# A nanobody against ribosome-recycling factor

The target is ribosome-recycling factor from Actinomycetes.

Target sequence: MGVNPTNDGTLIRVAVPQLTEERRRELVKQARHKGEEARVSVRNIRRKAMEELHRIRKEGEAGEDEVGRAEKDLEKTTHQYVTQIDELVKHKEGELLEV

Starting nanobody, numbered sequentially along the chain: QVQLQESGGGLVQAGGSLRLSCAASGGTVEEYPMAWFRQAPGKAREFAAGISSYDLDIDYEDSVKGRFTISRDNAKNTMYLQMNSLKPEDTAVYYCAAAKRSVFGEWYKLSNYNYWGKGTQVTVSS

Predicted starting complex, target first:
Amino acid sequence: MGVNPTNDGTLIRVAVPQLTEERRRELVKQARHKGEEARVSVRNIRRKAMEELHRIRKEGEAGEDEVGRAEKDLEKTTHQYVTQIDELVKHKEGELLEV
Amino acid sequence: QVQLQESGGGLVQAGGSLRLSCAASGGTVEEYPMAWFRQAPGKAREFAAGISSYDLDIDYEDSVKGRFTISRDNAKNTMYLQMNSLKPEDTAVYYCAAAKRSVFGEWYKLSNYNYWGKGTQVTVSS
């Protein structure tokens, strides 16, 4: 008895729209923008941490060698995160532009 | 022991362009804060442009901002200064310098730098 007529107006079908080329390009722009925001954020964190290391050195709260090692670690770590952000954006651009 | 050698100086007319190079040996240029300083006749050696380890921060003296661009080519272990729209007041001996540690935003401080080149003359004629 459960026949589902094709003309029944209560049947709702959800179609998943295909991404257009225009929509893919918009998503690429969003990915690039988010990547830039992330790079700026990481650089701002670096700047604040460098200011704190400078204060610690000036106030004698740690030795010159300790501050030097911390500075080098901060620079290298910041570089690694910026590189990872660049790689993630590039990978996402490739995925979005693939048909 | 890092050693630095400038090149690319010379005579150029006002409005012209020149690119200076600072070749490094005995160290990896990317790992050092580096800067260009210049000394005009009868004046103190003054900061022009600086670049942090891994190019994470770049700063310029106000009088060159927008005209000079500092950069690095890690494959050649070389730092550059691209100088555009040159003016007679840009005439100076240009020195490259490198620091063992962060300069903590105090790019102007000569004592922050551990390694210096011999300098290259830039002369801008009117």

All structures and binding outcomes here are computed predictions, with no measured affinities behind them.

## The loops facing target R46 and E75

Round 1 makes D55Y and L56Q in the binder's CDR2. D55 only grazes target R43, while L56 rests against target R46, E75 and T78. With these mutations, predicted affinity falls sharply. The variant cannot be placed reliably on the target. Leucine can nestle against the carbon-rich stems of charged side chains, a job polar glutamine may do poorly, though the bulky new tyrosine could also be responsible.

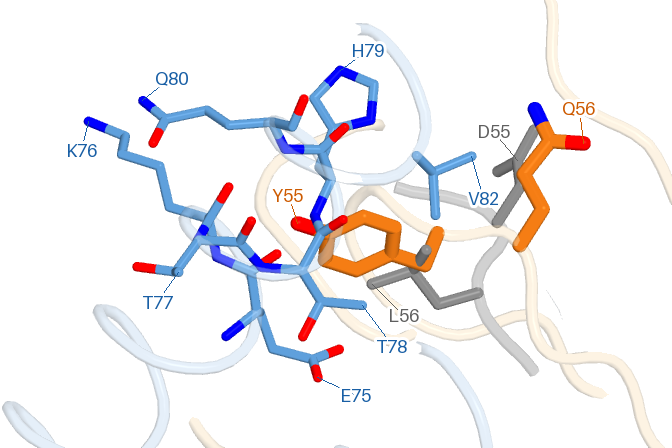
L56Q and D55Y overlaid on the earlier pose near target E75, T78 and H79, with old side chains gray, new ones orange and target residues blue. Throughout, dashed lines are the polar contacts of just the one model drawn; the text follows the consensus of the predictions, so the two can differ.

Round 2 pairs Y32L in CDR1 with S102D in CDR3. Y32 has no lasting contact with the target, and S102 lies against target M50 and E71. The pair appears to have essentially no effect on predicted binding, and is not kept. D102 stays against M50 and forms a salt bridge with target R46, while binder R101 gains one with target E71. But D102 also sits near the negative target E75, and that repulsion may cancel the gains.

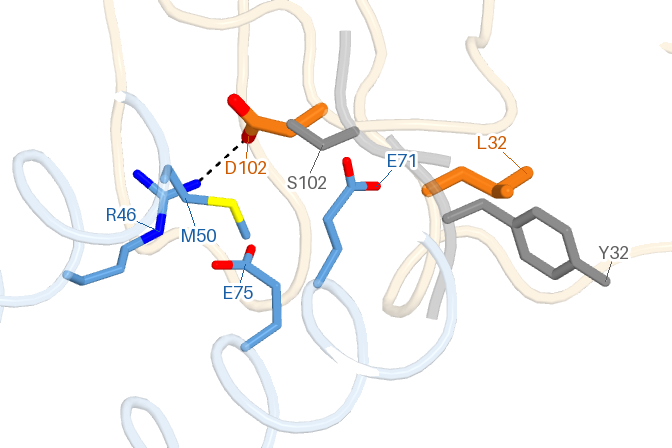
S102D and Y32L, with target R46, M50, E71 and E75.

Round 3 tries S52H and S53Y in CDR2. S52 brushes target R46 and E75, and S53 sits against E75. Should the binder carry both, its predicted affinity will drop steeply. No dependable binding position emerges, perhaps because the space occupied by these small serines cannot hold rings.

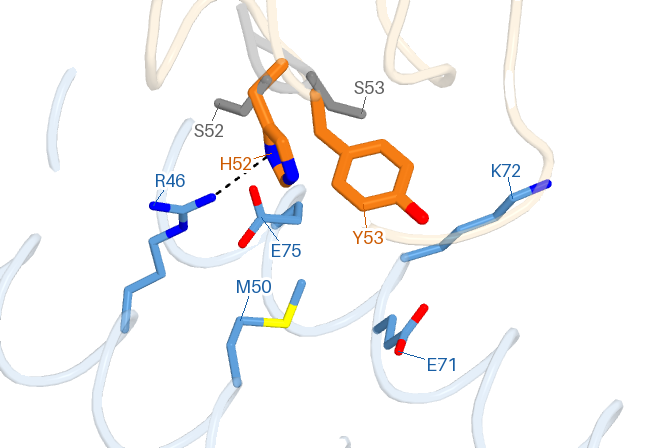
S52H and S53Y, with target R46, M50, E71, K72 and E75.

Round 4 combines E30G in CDR1 with S53R and Y54R in CDR2. E30 skims target H79, S53 meets target E75, and Y54 leans on both. Given these mutations, the variant is expected to fall far short of the running best, still the starting design. Its placement is uncertain. Arginines might seem natural partners for E75, but any attraction may be outweighed by crowding or by losing the tyrosine's flat face.

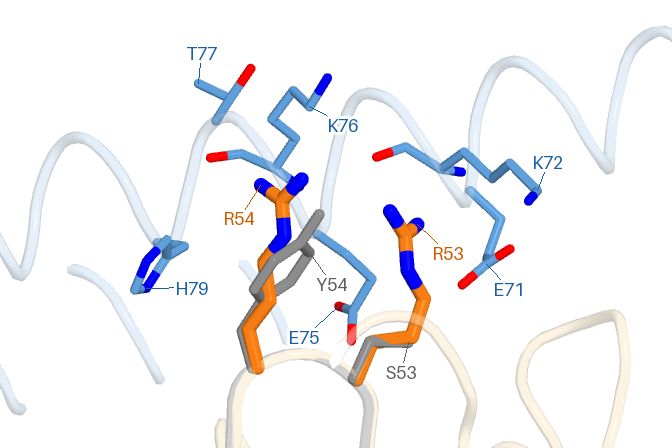
Y54R and S53R overlaid on the earlier pose, with target E71, K72, E75, K76 and H79.

Round 5 introduces Y54H and S102H, replacing the tyrosine against target E75 and H79 and the serine against target M50 and E71. As long as both are included, the binder is predicted to underperform the running best. The histidine at binder position 54 keeps the tyrosine's partners, H102 hydrogen-bonds to target R46, and binder S53 gains a hydrogen bond to E75. The contacts do not explain the decline, a reminder that added polar bonds need not help.

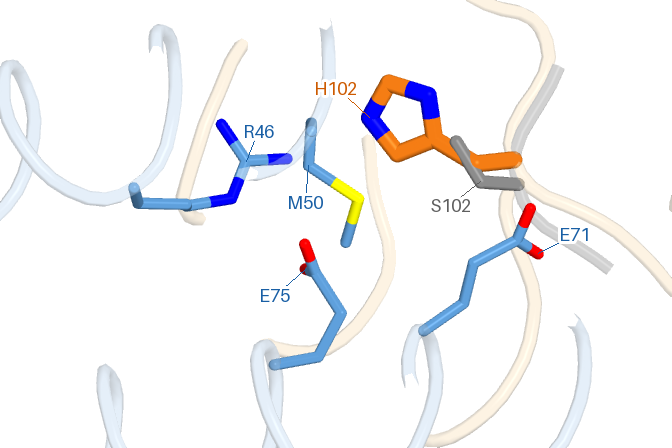
S102H, with target R46, M50, E71 and E75.

## CDR3 and the surface around target M50

Round 6 makes Y32L alongside V103P in CDR3. Neither original residue touches the target consistently. With this pair, predicted affinity rises, and the variant becomes the running best. The new residues make no regular contact either, but their neighbors shift. Binder F104 leaves target H54 and R57 to lie against R47, M50 and E51, and binder R101 settles against target E64. Proline restricts the backbone and may hold CDR3 in a more suitable shape, although neither mutation is tested alone.

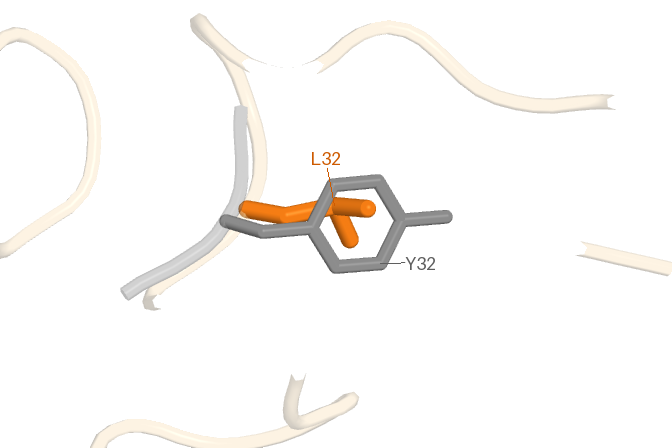
Y32L, with no target residue close enough to be drawn.

Round 7 adds L56R and F104A to this new background. L56 contacts target R46, E75 and T78, and F104 covers target R47, M50 and E51. The pair appears to impair predicted binding severely. The model finds no convincing arrangement for the complex. Both loops lose a large hydrophobic side chain at once, and the arginine may also be repelled by target R43 and R46.

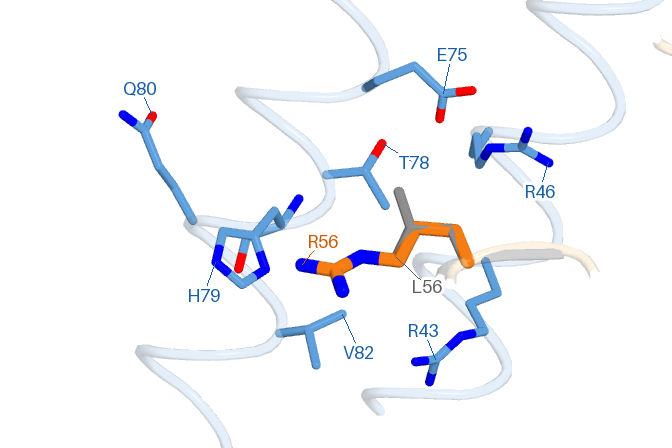
L56R overlaid on the earlier pose, with target R43, R46, E75, T78 and H79.

Round 8 brings together S52P, D55G and F104Y. S52 lightly touches target R46 and E75, D55 grazes target R43, and F104 lies on the patch around target M50. Should the binder carry all three, its predicted affinity will fall a long way. The variant has no trustworthy docked position. Tyrosine adds only a hydroxyl, whereas proline and glycine change backbone preferences, so a distorted CDR2 is a plausible but unproven cause.

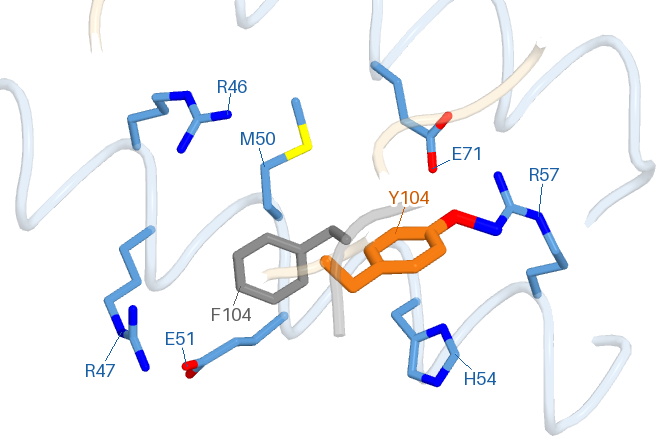
F104Y, with target R46, R47, M50, E51, H54 and R57.

Round 9 changes CDR3 with R101G, F104N and N114D. R101 lies against target E64, hydrogen-bonds to its backbone and forms salt bridges with target E64 and D65. F104 covers target R47, M50 and E51, while N114 has no regular partner. Given these mutations, the variant is expected to bind less well than the running best. N104 still reaches target M50 and H54, but G101 and D114 make no lasting contact. Emptying position 101 probably costs useful surface and may loosen the loop.

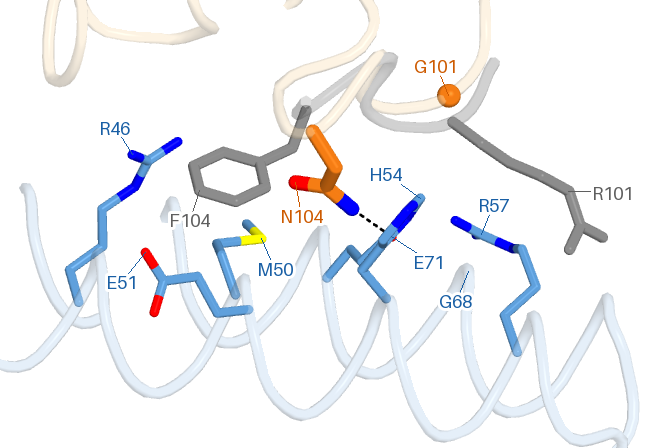
F104N and R101G, with target R46, M50, E51, H54, R57 and E71.

## The two loops along the target's helices

Round 10 tries Y54N and D55Q in CDR2. In the running best, Y54 spans target E75, K76 and H79, and D55 just reaches target R43. As long as these mutations are included, the binder is predicted to trail the running best badly. Where it would sit is unclear. Asparagine probably cannot replace the broad ring, though a change at position 55 again accompanies the loss.

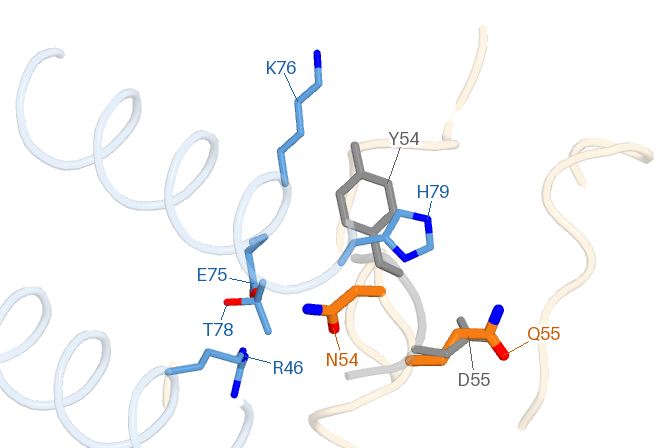
Y54N and D55Q overlaid on the earlier pose, with target R46, E75, K76, T78 and H79.

Round 11 pairs L56E with S102D. L56 rests on target R46, E75 and T78, while S102 touches target M50 and hydrogen-bonds through its backbone to target E71. With these mutations, predicted affinity plunges. No reliable complex is obtained. Since S102D was tolerated in round 2, suspicion falls on L56E, which replaces a hydrophobic contact with another negative charge near E75.

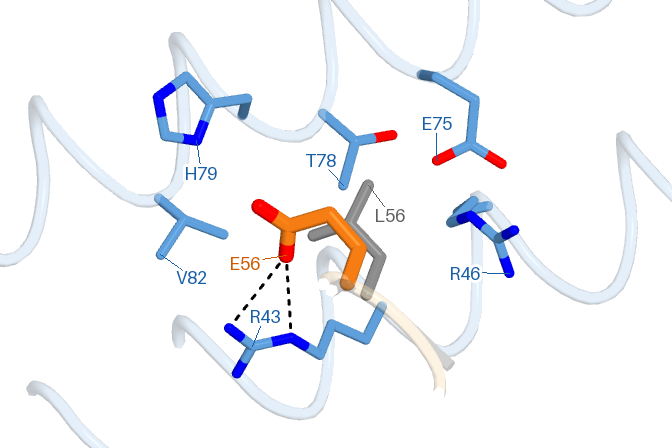
L56E, with target R43, R46, E75, T78, H79 and V82.

Round 12 makes R101L and F104V, replacing the arginine paired with target E64 and D65 and the ring over target R47, M50 and E51. The mutations appear to leave predicted binding about unchanged, and the running best stands. L101 lies against target R57, E64 and V67, while V104 retains only E51. Nonpolar contact at position 101 seems able to stand in for salt bridges, which often contribute little when exposed to water.

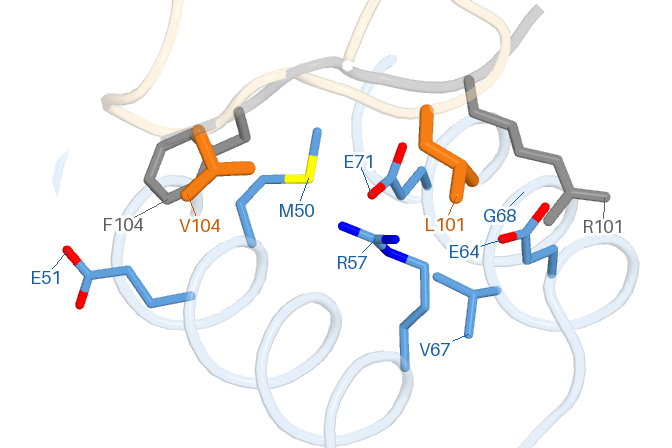
R101L and F104V, with target M50, E51, R57, E64 and V67.

Round 13 combines R101L, S102T and F104L. The old residues engage target E64 and D65, M50 and E71, and R47, M50 and E51, respectively. Should the binder carry this set, its predicted affinity will hold steady, so the set is not adopted. L101 touches target R57, T102 adds a hydrogen bond to E71, and L104 keeps M50 and E51. Binder L56 gains a backbone hydrogen bond to target R43, while binder E106 loses target H54. These exchanges seem to balance, again suggesting that neither R101 nor F104 is indispensable.

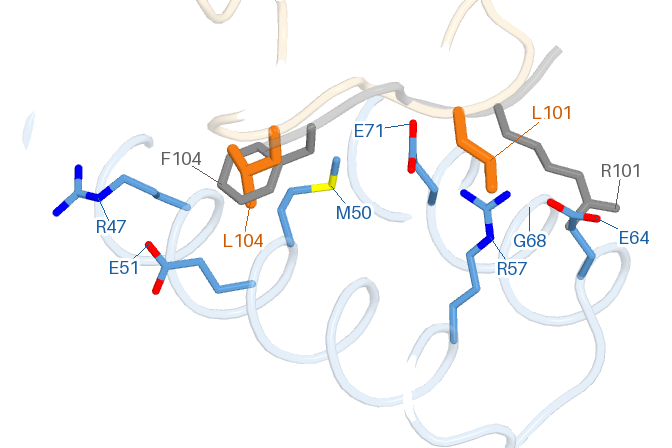
R101L and F104L, with target R47, M50, E51, R57 and E64.

Round 14 introduces Y54T, K100Q and E106Y. Y54 lies across target E75, K76 and H79, K100 skims target K72, and E106 rests against target H54. Given these mutations, the variant is expected to bind far more weakly than the running best. It cannot be positioned with confidence. Every replacement of Y54 has accompanied a decline, suggesting that its ring matters, although the CDR3 changes may contribute here.

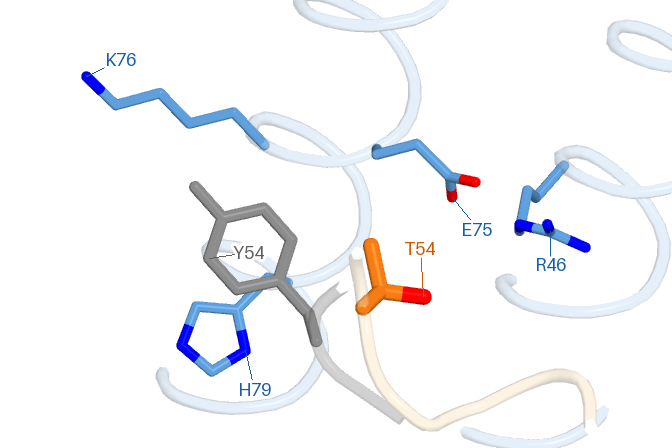
Y54T overlaid on the earlier pose, with target R46, E75, K76 and H79.

Round 15 makes S53V, L56I and E106D. S53 touches target E75, L56 contacts target R46, E75 and T78, and E106 meets target H54. As long as these are included, the binder is predicted to lag far behind the running best. V53 keeps E75, I56 extends its contacts to target R43 and H79, and the shorter D106 loses H54. These contacts do not account for so large a drop. Valine and isoleucine both branch next to the backbone and might strain CDR2.

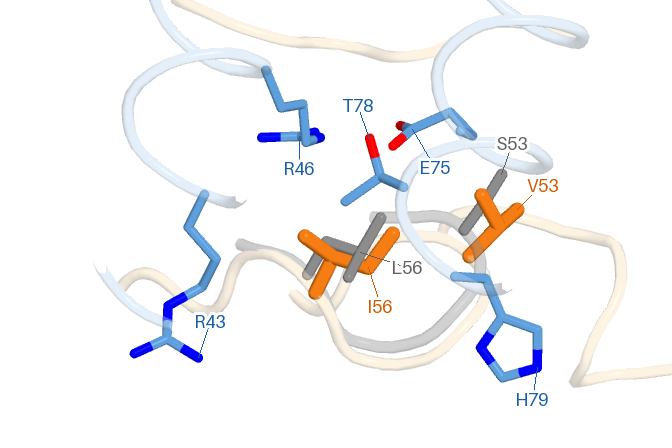
L56I and S53V, with target R43, R46, E75, T78 and H79.

Round 16 combines R101F, S102D and F104N. R101 pairs with target E64 and D65, S102 engages target M50 and E71, and F104 covers target R47, M50 and E51. With these mutations, predicted affinity rises, and the variant becomes the running best. F101 spreads across target R57, E64, V67, G68 and E71, and N104 lies against target E51 and H54. D102 keeps the serine's contacts and forms a salt bridge with target R46, despite nearby E75. Binder D57 loses its own bridge to R46 and binder E106 leaves H54, while L56 gains a backbone hydrogen bond to target R43.

S102D and F104N have each appeared in variants that did not improve, which makes the broad contact of F101 an attractive explanation. Still, the gain belongs to the three together.

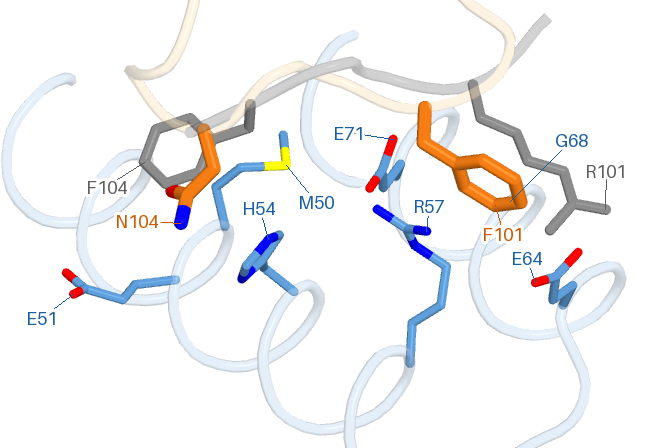
R101F and F104N, with target M50, E51, H54, R57, E64, G68 and E71.

## The whole interface

The best design overall comes from round 16 and carries Y32L, R101F, S102D, V103P and F104N. It is predicted to bind far better than the starting nanobody, with moderate confidence in the modelled interface.

Final sequence: QVQLQESGGGLVQAGGSLRLSCAASGGTVEELPMAWFRQAPGKAREFAAGISSYDLDIDYEDSVKGRFTISRDNAKNTMYLQMNSLKPEDTAVYYCAAAKFDPNGEWYKLSNYNYWGKGTQVTVSS

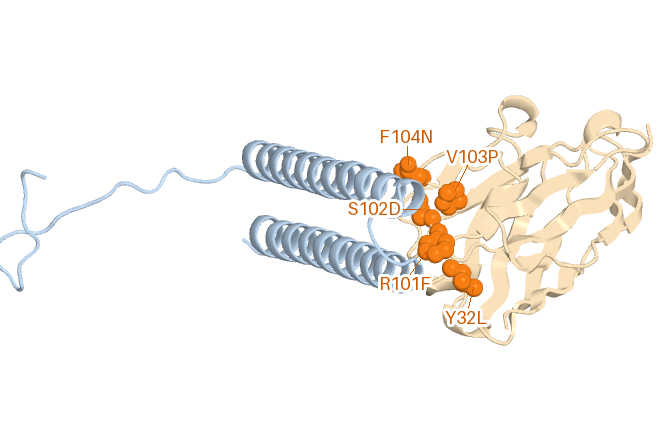
The final complex, with the target pale blue, the binder pale orange and the side chains that differ from the start shown as orange spheres.

On this charged, helical surface, the predictions favor leaving CDR2 as it is: a small serine at binder position 53 against target E75, tyrosine at 54 across E75, K76 and H79, and leucine at 56 against R46, E75 and T78. Every variant that changes this loop fares worse, although each carries several mutations.

CDR3 has more freedom. The predictions favor an aromatic ring at binder position 101, covering the target surface around V67 and G68, together with aspartate at 102 facing target R46 and asparagine at 104 beside target E51 and H54. Position 104 also accepts hydrophobic residues in other combinations. Proline at 103 and leucine at 32 are favored as a pair, possibly for loop shape.

The changes to avoid, on these predictions, are bulk at binder positions 52 and 53, loss of the tyrosine at 54, polar or charged side chains at 56, and glycine at 101.